# Mutating a minibinder against ribosomal RNA large subunit methyltransferase E

The target was ribosomal RNA large subunit methyltransferase E from a Gammaproteobacteria bacterium.

Target sequence: MKLPNSQKSNYKDGDSYTRKSREEGYRSRASFKLKEINSKESLLNKGMSVLDLGSFPGGWTQVSKECVGNRGKVVGVDIKEIVKINECLFIHKSIDKLTKEDFNKFEPILPFDLVLSDMAPNISGIRERDNAQMIYLIDKTLFAIDAFLKVGGSAVIKVFQGESLDYTREALIDRFKKIKVFKPKSSRSNSRETYIIGKKLVKENE

Starting minibinder sequence: MAGGILLRFAGMPGGREDDQELFREVIEAVVFADDASDLEPILEKIRRFPNKSLAARLDRFVRRVMERLREQQ

The predicted pose of the binder on its target:
């Protein structure tokens, strides 16, 4: 039996990006969110070093490696095991336990040009708790930015509209010269996810 | 004027070290609590905390989470 285009409405929101990710060899439809962000903001360039926080299953890792090329370096960090991606490096560790010594094995990698986080908690249904869970993950990302991102480097952070977006915007104002907010078209239509992009990390001032 | 329910960020970036530590402890307690009684120890710490403006905000936040946890039982 043939399956014609009888499922058009379902395909346009979620299924089309899932199918496209499989067709293009990406591990996750989330890959297209990073592609959209990069097409607008040009954050991933050849030769760059990229830290991909919460990298499982590796969709953003794949896109990053394609963009930075053979001379670039991509390091993924996750508590979950990731099936290897050729020429990408992985640290199997909680982000809050990262130290500079974890990167000594990958010389020269520090400091990074770009920090990425597409992390989100499992939703509990208690709005205040879900907000706290997101802030908890954002704080781990801020730690990584402070410890591992170079002056002049950029960051991309998933947030939810509302309190976690406001919290993150306030945290980034003193860290970056420019802040942008971006909602990808590849995001599901009923999702409150959005992304904050910090450009040009500043030096600490008095 | 508009203000958020969660901290207006007065105590987070560039705030006092003790304030930041309490905020992080509260976030962690809320993230890992299984039921409302798990939050009673952090609520006691909040009530004794010297920064009363921060303590009042965190107290309201924790109490809302406790209320929601009880409703799910």
């Amino acid at each position: 039996m043939k399956l014609p285009n009888s499922q058009k409405s379902n395909y346009k929101d979620g299924d089309s990006y899932t199918r496209k990710s499989r067709e293009e060899g990406y591990r996750s439809r989330a890959s297209f969110k990073l592609k959209e962000i990069n097409s607008k903001e040009s954050l991933l360039n050849k030769g760059m070093s990229v830290l991909d926080l919460g990298s499982f299953p590796g969709g953003w890792t794949q896109v990053s490696k394609e963009c930075v090329g053979n001379r670039g370096k991509v390091v993924g960090v996750d508590i979950k095991e990731i099936v290897k991606i050729n020429e990408c490096l992985f640290i199997h560790k909680s982000i809050d336990k990262l130290t500079k010594e974890d990167f000594n094995k990958f010389e020269p990698i520090l400091p990074f040009d770009l920090v990425l986080s597409d992390m989100a908690p499992n939703i509990s249904g208690i709005r205040e708790r879900d907000n706290a869970q997101m802030i908890y993950l954002i704080d781990k990302t801020l730690f990584a930015i402070d410890a591992f991102l170079k002056v002049g480097g950029s960051a991309v952070i998933k947030v939810f509209q509302g309190e976690s977006l406001d919290y993150t915007r306030e945290a980034l104002i003193d860290r970056f010269k420019k802040i942008k907010v971006f909602k990808p078209k590849s995001s599901r239509s009923n999702s409150r996810e959005t992304y904050i992009i910090g450009k040009k990390l500043v030096k600490e001032n008095e | 004027m508009a203000g958020g329910i969660l901290l207006r960020f007065a105590g987070m970036p560039g705030g006092r070290e003790d304030d930041q530590e309490l905020f992080r402890e509260v976030i962690e307690a809320v993230v890992f609590a299984d039921d409302a009684s798990d939050l009673e120890p952090i609520l006691e710490k909040i009530r004794r905390f010297p920064n009363k403006s921060l303590a009042a905000r965190l107290d309201r936040f924790v109490r809302r989470v406790m209320e929601r946890l009880r409703e799910q039982q």

All structures and effects on binding described here were computed, and none has been tested by experiment.

## 1. Variant R60G

R60G was predicted to be harmless, with no advantage over the starting design. Arg60 lay in the binder's fourth helix and made no lasting contact with the target, nor did the glycine that replaced it. Glycine usually costs a helix some stability, but any such cost did not show here. The starting design remained the baseline.

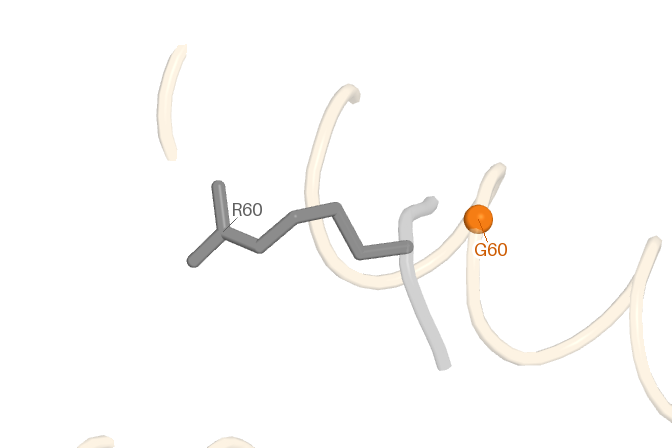
The R60G site, with no target residue near enough to draw; in the close-ups the old side chain is gray, the new one orange and target residues blue. Here and below, any dashes link polar atoms that lie close in one sampled model; only those that persist from model to model count as bonds in the text.

## 2. Variant G14H

With G14H, the design was expected to be a much stronger binder. Gly14, in the loop after the binder's first helix, had offered the target nothing. His14 lay against the target's Glu170 and formed hydrogen bonds to its side chain, its backbone and nearby Asp174. The binder's Pro13, already touching the target's Ala171, also gained contact with Tyr167 and Glu170.

An imidazole can donate hydrogen bonds to carboxylates while offering a flat face for packing, so it probably suited this acidic patch on both counts. This variant became the baseline.

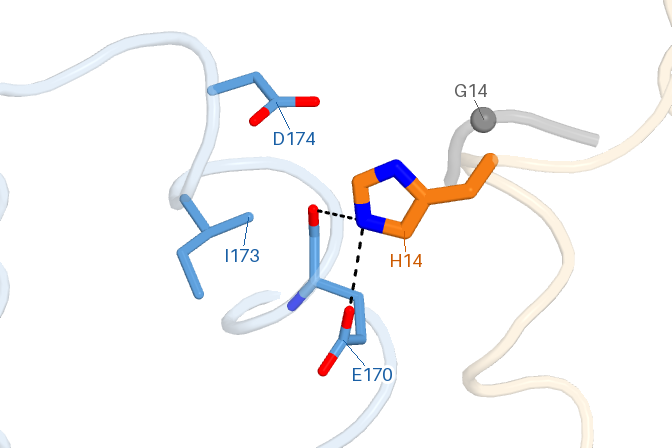
G14H beside the target's Glu170, Ile173 and Asp174, with the old binder laid onto the new pose.

## 3. Variant E28A with L69M

Together, E28A and L69M were predicted to be helpful. In the binder's second helix, Glu28 had only grazed the target's Tyr136, and alanine did the same. In the fourth helix, Met69 took over the contact that Leu69 had made with the target's Ile126.

The contacts therefore did not explain the gain. Alanine favors a helix and removes a charge facing a rather acidic target surface, while flexible methionine might fit more comfortably around an isoleucine. Neither mutation was tried alone, so the credit could not be divided. Both went into the baseline.

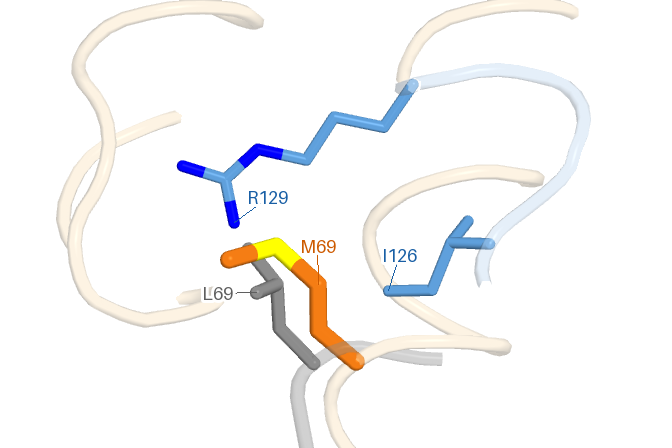
L69M with the target's Ile126 and Arg129.

## 4. Variant P13V

The P13V variant was expected to be a stronger binder than the baseline. Valine, in the binder's first helix, met the same target residues as proline had: Tyr167, Glu170 and Ala171. The differences appeared on either side of it. The binder's Phe9 gained contact with the target's Asn131 and Ile135, along with a backbone hydrogen bond to Glu163. His14 gave up its bonds to Asp174 and the Glu170 backbone but kept the one to the Glu170 side chain.

Replacing proline restores a backbone NH and relaxes a conformational constraint, which may have let the helix seat Phe9 better. P13V was carried forward.

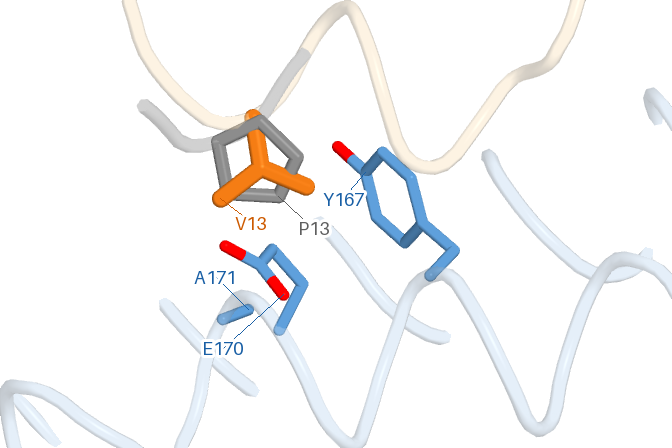
P13V with the target's Tyr167, Glu170 and Ala171.

## 5. Variant Q20F

Q20F was predicted to be very harmful. Neither glutamine nor phenylalanine at this position in the binder's second helix engaged the target, so the damage appeared to be indirect. The binder's Phe9 lost its contacts with the target's Asn131 and Ile135 and its backbone hydrogen bond to Glu163, while the binder's Leu7 picked up a contact with Asp166.

A bulky ring may have disturbed the way the first helix rested against the rest of the binder, undoing the arrangement gained with P13V. The baseline kept Gln20.

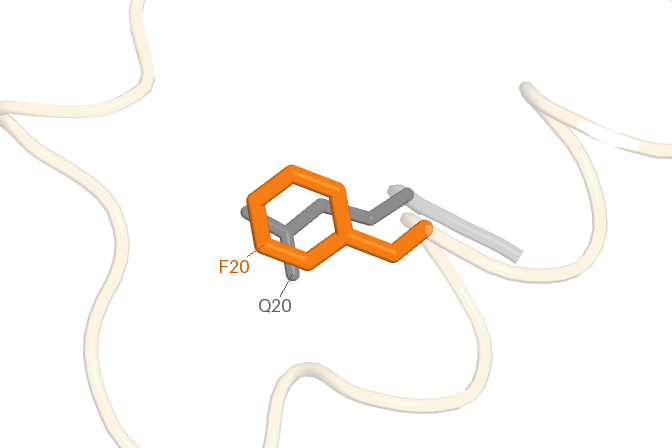
The Q20F site, with no target residue close enough to be drawn.

## 6. Variant F23L

A much weaker binder was expected from F23L. Phe23 reached from the binder's second helix to the target's Ile135, whereas leucine made no persistent contact with the target. The binder's Phe9 also lost touch with the target's Asn131.

Leucine is hydrophobic too, but it is shorter and lacks the broad face of a ring. Since Phe9 and Phe23 both rested on Ile135 in the baseline, they plausibly formed one small hydrophobic cluster that loosened when either ring was disturbed. Phe23 was retained.

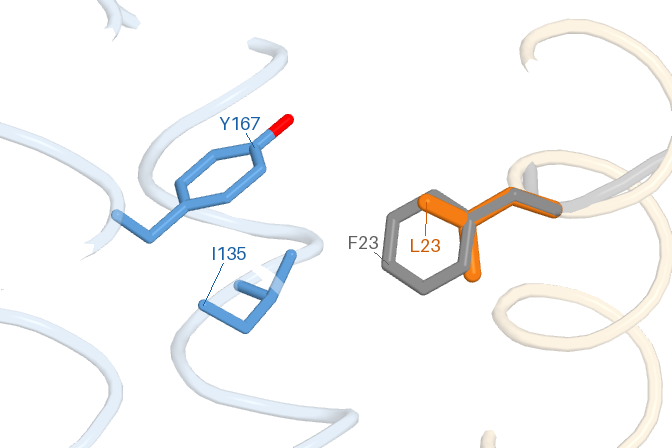
F23L with the target's Ile135 and Tyr167.

## 7. Variant A56R

A56R was predicted to be neutral. Position 56, in the binder's fourth helix, stayed clear of the target whether it held alanine or arginine. The long, positively charged side chain found no partner among the target's acidic residues, presumably because it lay too far from them. The baseline was unchanged.

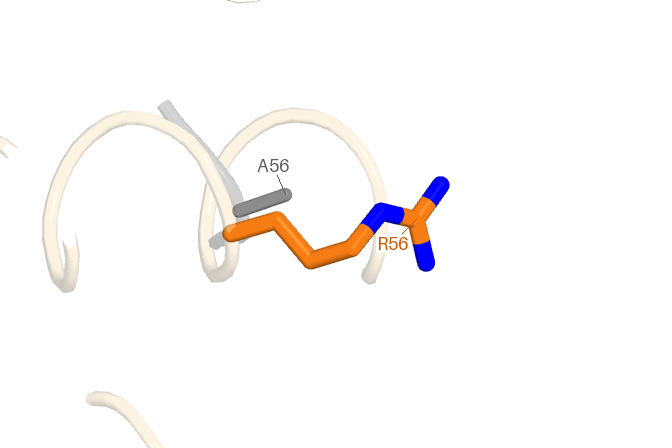
The A56R site, with no target residue within drawing range.

## 8. Variant V31S

The V31S variant was expected to bind about as well as the baseline. Val31, late in the binder's second helix, had nestled among the target's Ala132, Gln133 and Tyr136 and made a backbone hydrogen bond to Arg129. Serine kept that bond and the contact with Gln133, added a backbone hydrogen bond to Gln133, and no longer reached Ala132 or Tyr136.

The extra polar interaction may have offset the lost nonpolar surface, a reasonable trade at a site with both kinds of neighbor. With no net gain, Val31 stayed.

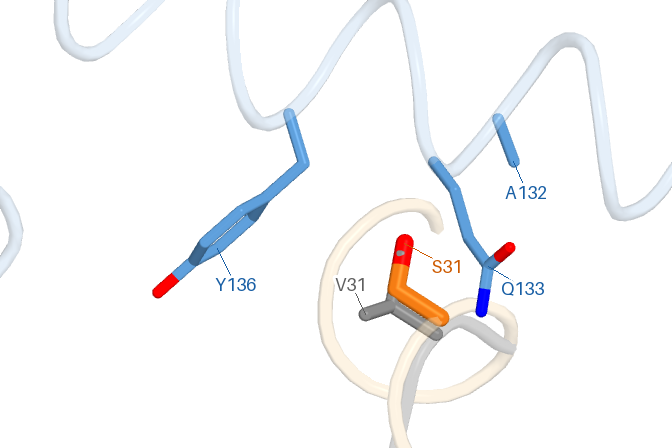
V31S with the target's Ala132, Gln133 and Tyr136.

## 9. Variant Q72K

For Q72K, the prediction was a harmless exchange. Gln72, at the end of the binder's fourth helix, had leaned on the target's Ile126 and hydrogen-bonded to the backbone of Ser124. Lysine preserved the Ile126 contact but not the bond, and the binder's Met69 gained contact with the target's Arg129.

Both side chains have an aliphatic stem that can cover an isoleucine. The hydrogen bond was either worth little or balanced by the new Met69 contact. The mutation was not adopted.

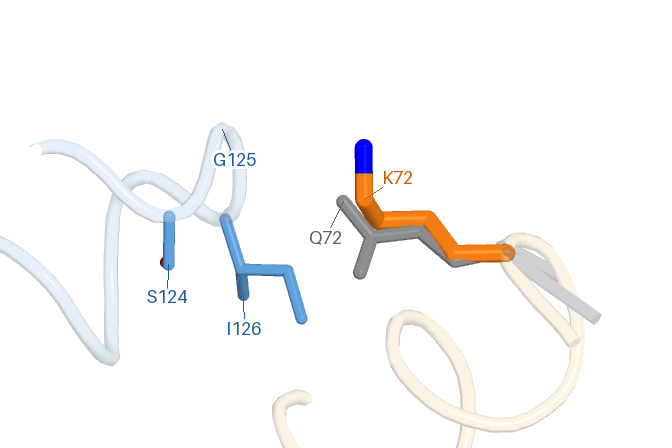
Q72K beside the target's Ser124, Gly125 and Ile126.

## 10. Variant I5P

No appreciable change in binding was predicted for I5P. Residue 5 belonged to the binder's N-terminal loop and had no consistent contact with the target before or after the mutation. A loop often accommodates proline more easily than the middle of a helix does, which may be why it was tolerated. The baseline kept its isoleucine.

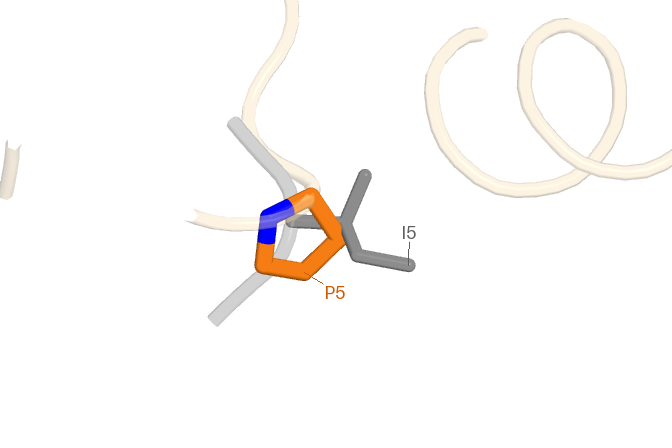
The I5P site, with no target residue near enough to show.

## 11. Variant R24L with Q73A

The combination of R24L and Q73A was predicted to be harmful. Arg24, in the binder's second helix, had only brushed the target's Asp139, and leucine made fuller contact with it. The binder's C-terminal residue stayed off the target as either glutamine or alanine. Elsewhere, the binder's His14 switched its hydrogen bond from the target's Glu170 to Asp174.

More contact need not mean better chemistry: leucine beside a carboxylate shields it from water and offers none of arginine's complementary charge. That was a plausible cause, although the paired mutations could not be separated. Neither was kept.

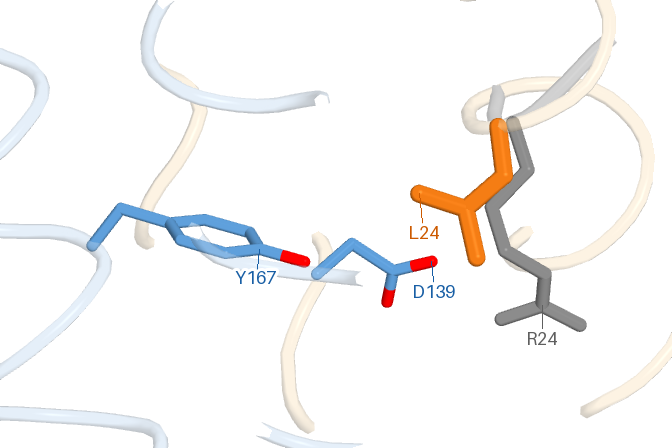
R24L with the target's Asp139 and Tyr167.

## 12. Variant L7K

L7K gave a design that was expected to be a weaker binder. Leu7, in the loop leading into the binder's first helix, had only a glancing contact with the target's Glu163. Lysine did no better and formed no salt bridge. The binder's His14 regained its bond to the Glu170 backbone, but Phe9 lost its hold on the target's Asn131, Ile135 and the backbone hydrogen bond to Glu163.

Leucine may have helped to position the first helix, a role that its slight contact with the target would not reveal. The baseline stood.

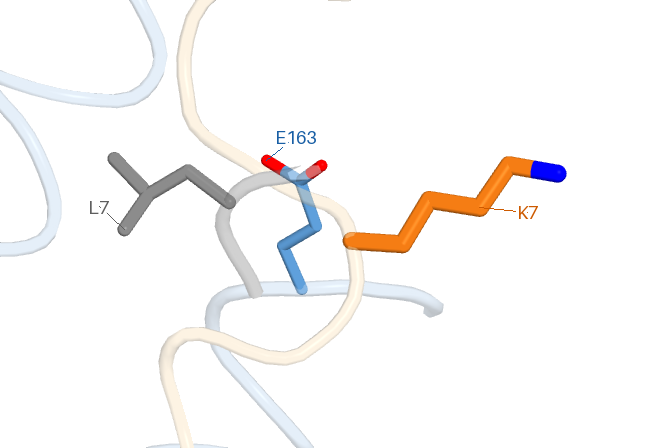
L7K near the target's Glu163, with the old binder superposed on the new pose.

## 13. Variant L7Y with F32I

Pairing L7Y with F32I was predicted to be strongly harmful. In the binder's N-terminal loop, Tyr7 lay against the target's Asp166, where leucine had skimmed Glu163. At the end of the second helix, Phe32 had rested on the target's Tyr136, but isoleucine left that ring and only just reached Arg129. The binder's Phe9 lost contact with the target's Asn131 and Tyr167, and Val31 with Ala132, although Met69 gained Arg129.

Losing an aromatic pairing could have been costly. So could changing Leu7, since Phe9 had also slipped with L7K. The blame could not be assigned, and both mutations were dropped.

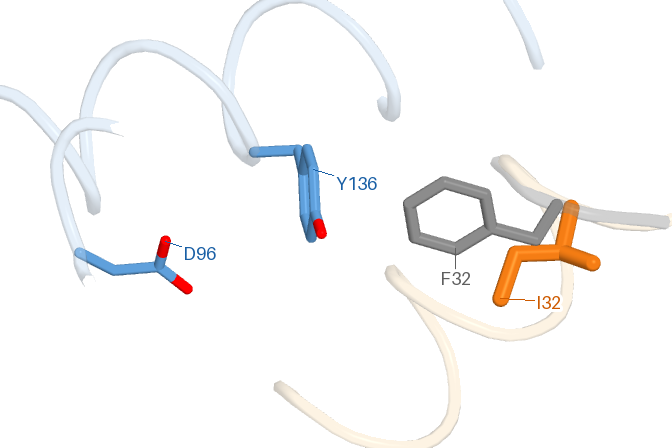
F32I with the target's Asp96 and Tyr136.

## 14. Variant S53K

The S53K design was expected to be neither a stronger nor a weaker binder. Serine and lysine alike stayed away from the target at this site in the binder's fourth helix. As at positions 56 and 60, changing the charge seemed to matter little along this stretch. Ser53 remained in the baseline.

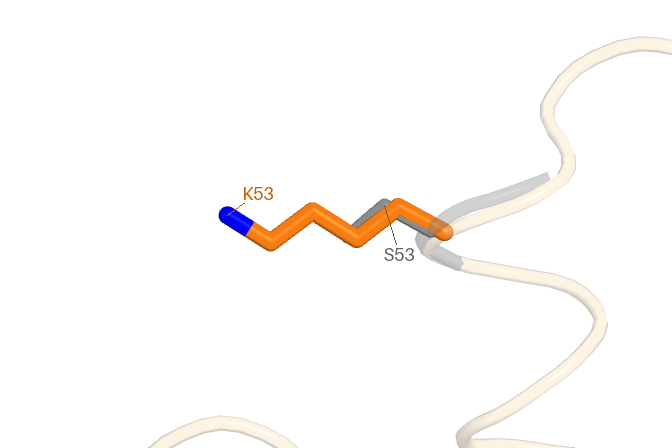
The S53K site, with no target residue close enough to appear.

## 15. Variant R8V

R8V was predicted to be harmful. Arg8, just ahead of the binder's first helix, had made only marginal contact with the target's Glu163, as did valine, so the contacts gave no explanation. Arginine might have supplied a longer-range attraction to this acidic surface, or the branched valine might have suited the local backbone poorly. Arg8 was kept.

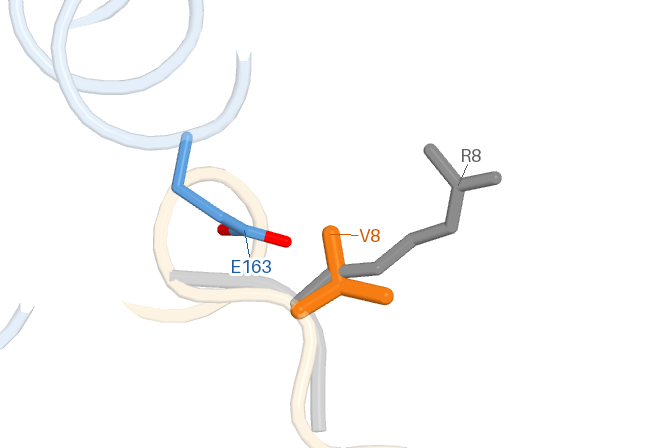
R8V near the target's Glu163.

## 16. Variant F9M

With F9M, a far weaker binder was expected. Phe9, in the binder's first helix, had sat among the target's Asn131, Ile135, Glu163 and Tyr167, with a backbone hydrogen bond to Glu163. Methionine maintained none of these interactions, and the pose shifted. The binder's Ala10 came away from the target's Asp166, and Val13 from Tyr167 and Glu170. Instead, the binder's Leu6 moved onto Asn131 and Ala132, and Ile5 made a backbone hydrogen bond to Glu163.

A slim, flexible side chain apparently could not replace the rigid ring that anchored this helix. The mutation was discarded.

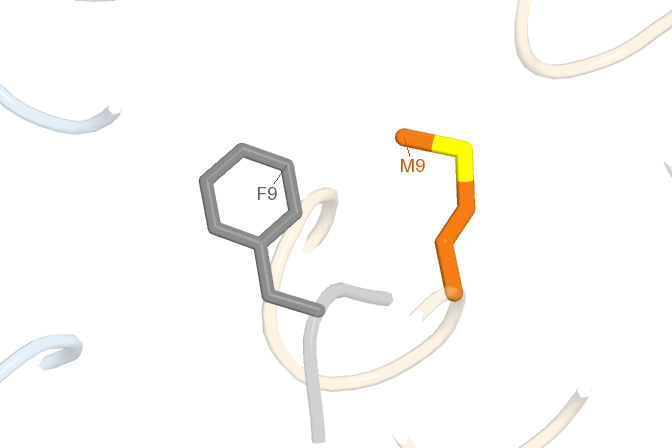
F9M, with the old binder laid onto the new pose and no target residue close enough to draw.

## What the predictions favor

The best design was the baseline reached at variant 4, carrying P13V, G14H, E28A and L69M. It was expected to be a much stronger binder than the starting design, and its interface was modeled with confidence.

Final sequence: MAGGILLRFAGMVHGREDDQELFREVIAAVVFADDASDLEPILEKIRRFPNKSLAARLDRFVRRVMERMREQQ

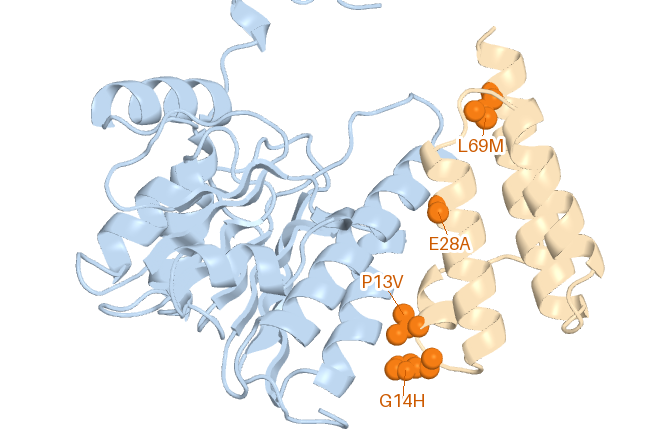
The final complex, with the target pale blue, the binder pale orange and the side chains that differ from the start as orange spheres.

Above all, the predictions favored aromatic rings at binder positions 9 and 23, around the target's Ile135; methionine and leucine, respectively, were poor substitutes. Nearby, they preferred valine to proline at position 13, against the target's Tyr167 and Ala171, and histidine to glycine at 14, where it could hydrogen-bond to Glu170.

The binder's second helix covered the target's Ala132 and Tyr136 with the hydrophobic Ile27, Val30, Val31 and Phe32, while the backbone of residues 30, 31 and 33 bonded to the target's Arg129. Position 31 also accepted serine. In the fourth helix, Phe61, Arg64 and Val65 surrounded the target's Glu128, with Arg64 forming a salt bridge, and the long side chains of Arg68, Met69 and Gln72 covered Ile126. Most of these residues were never varied, so their roles rested on the modeled contacts alone. Ala28 and Met69 were favored only as a pair.

The predictions argued against disturbing the seating of Phe9, even indirectly through lysine at position 7 or a bulky ring at 20, and against replacing Arg8 with valine. More tentatively, because the evidence came from double mutants, they disfavored leucine at 24 beside the target's Asp139 and the loss of the ring at 32. Binder positions 5, 53, 56 and 60 tolerated the changes tried but gained nothing from them.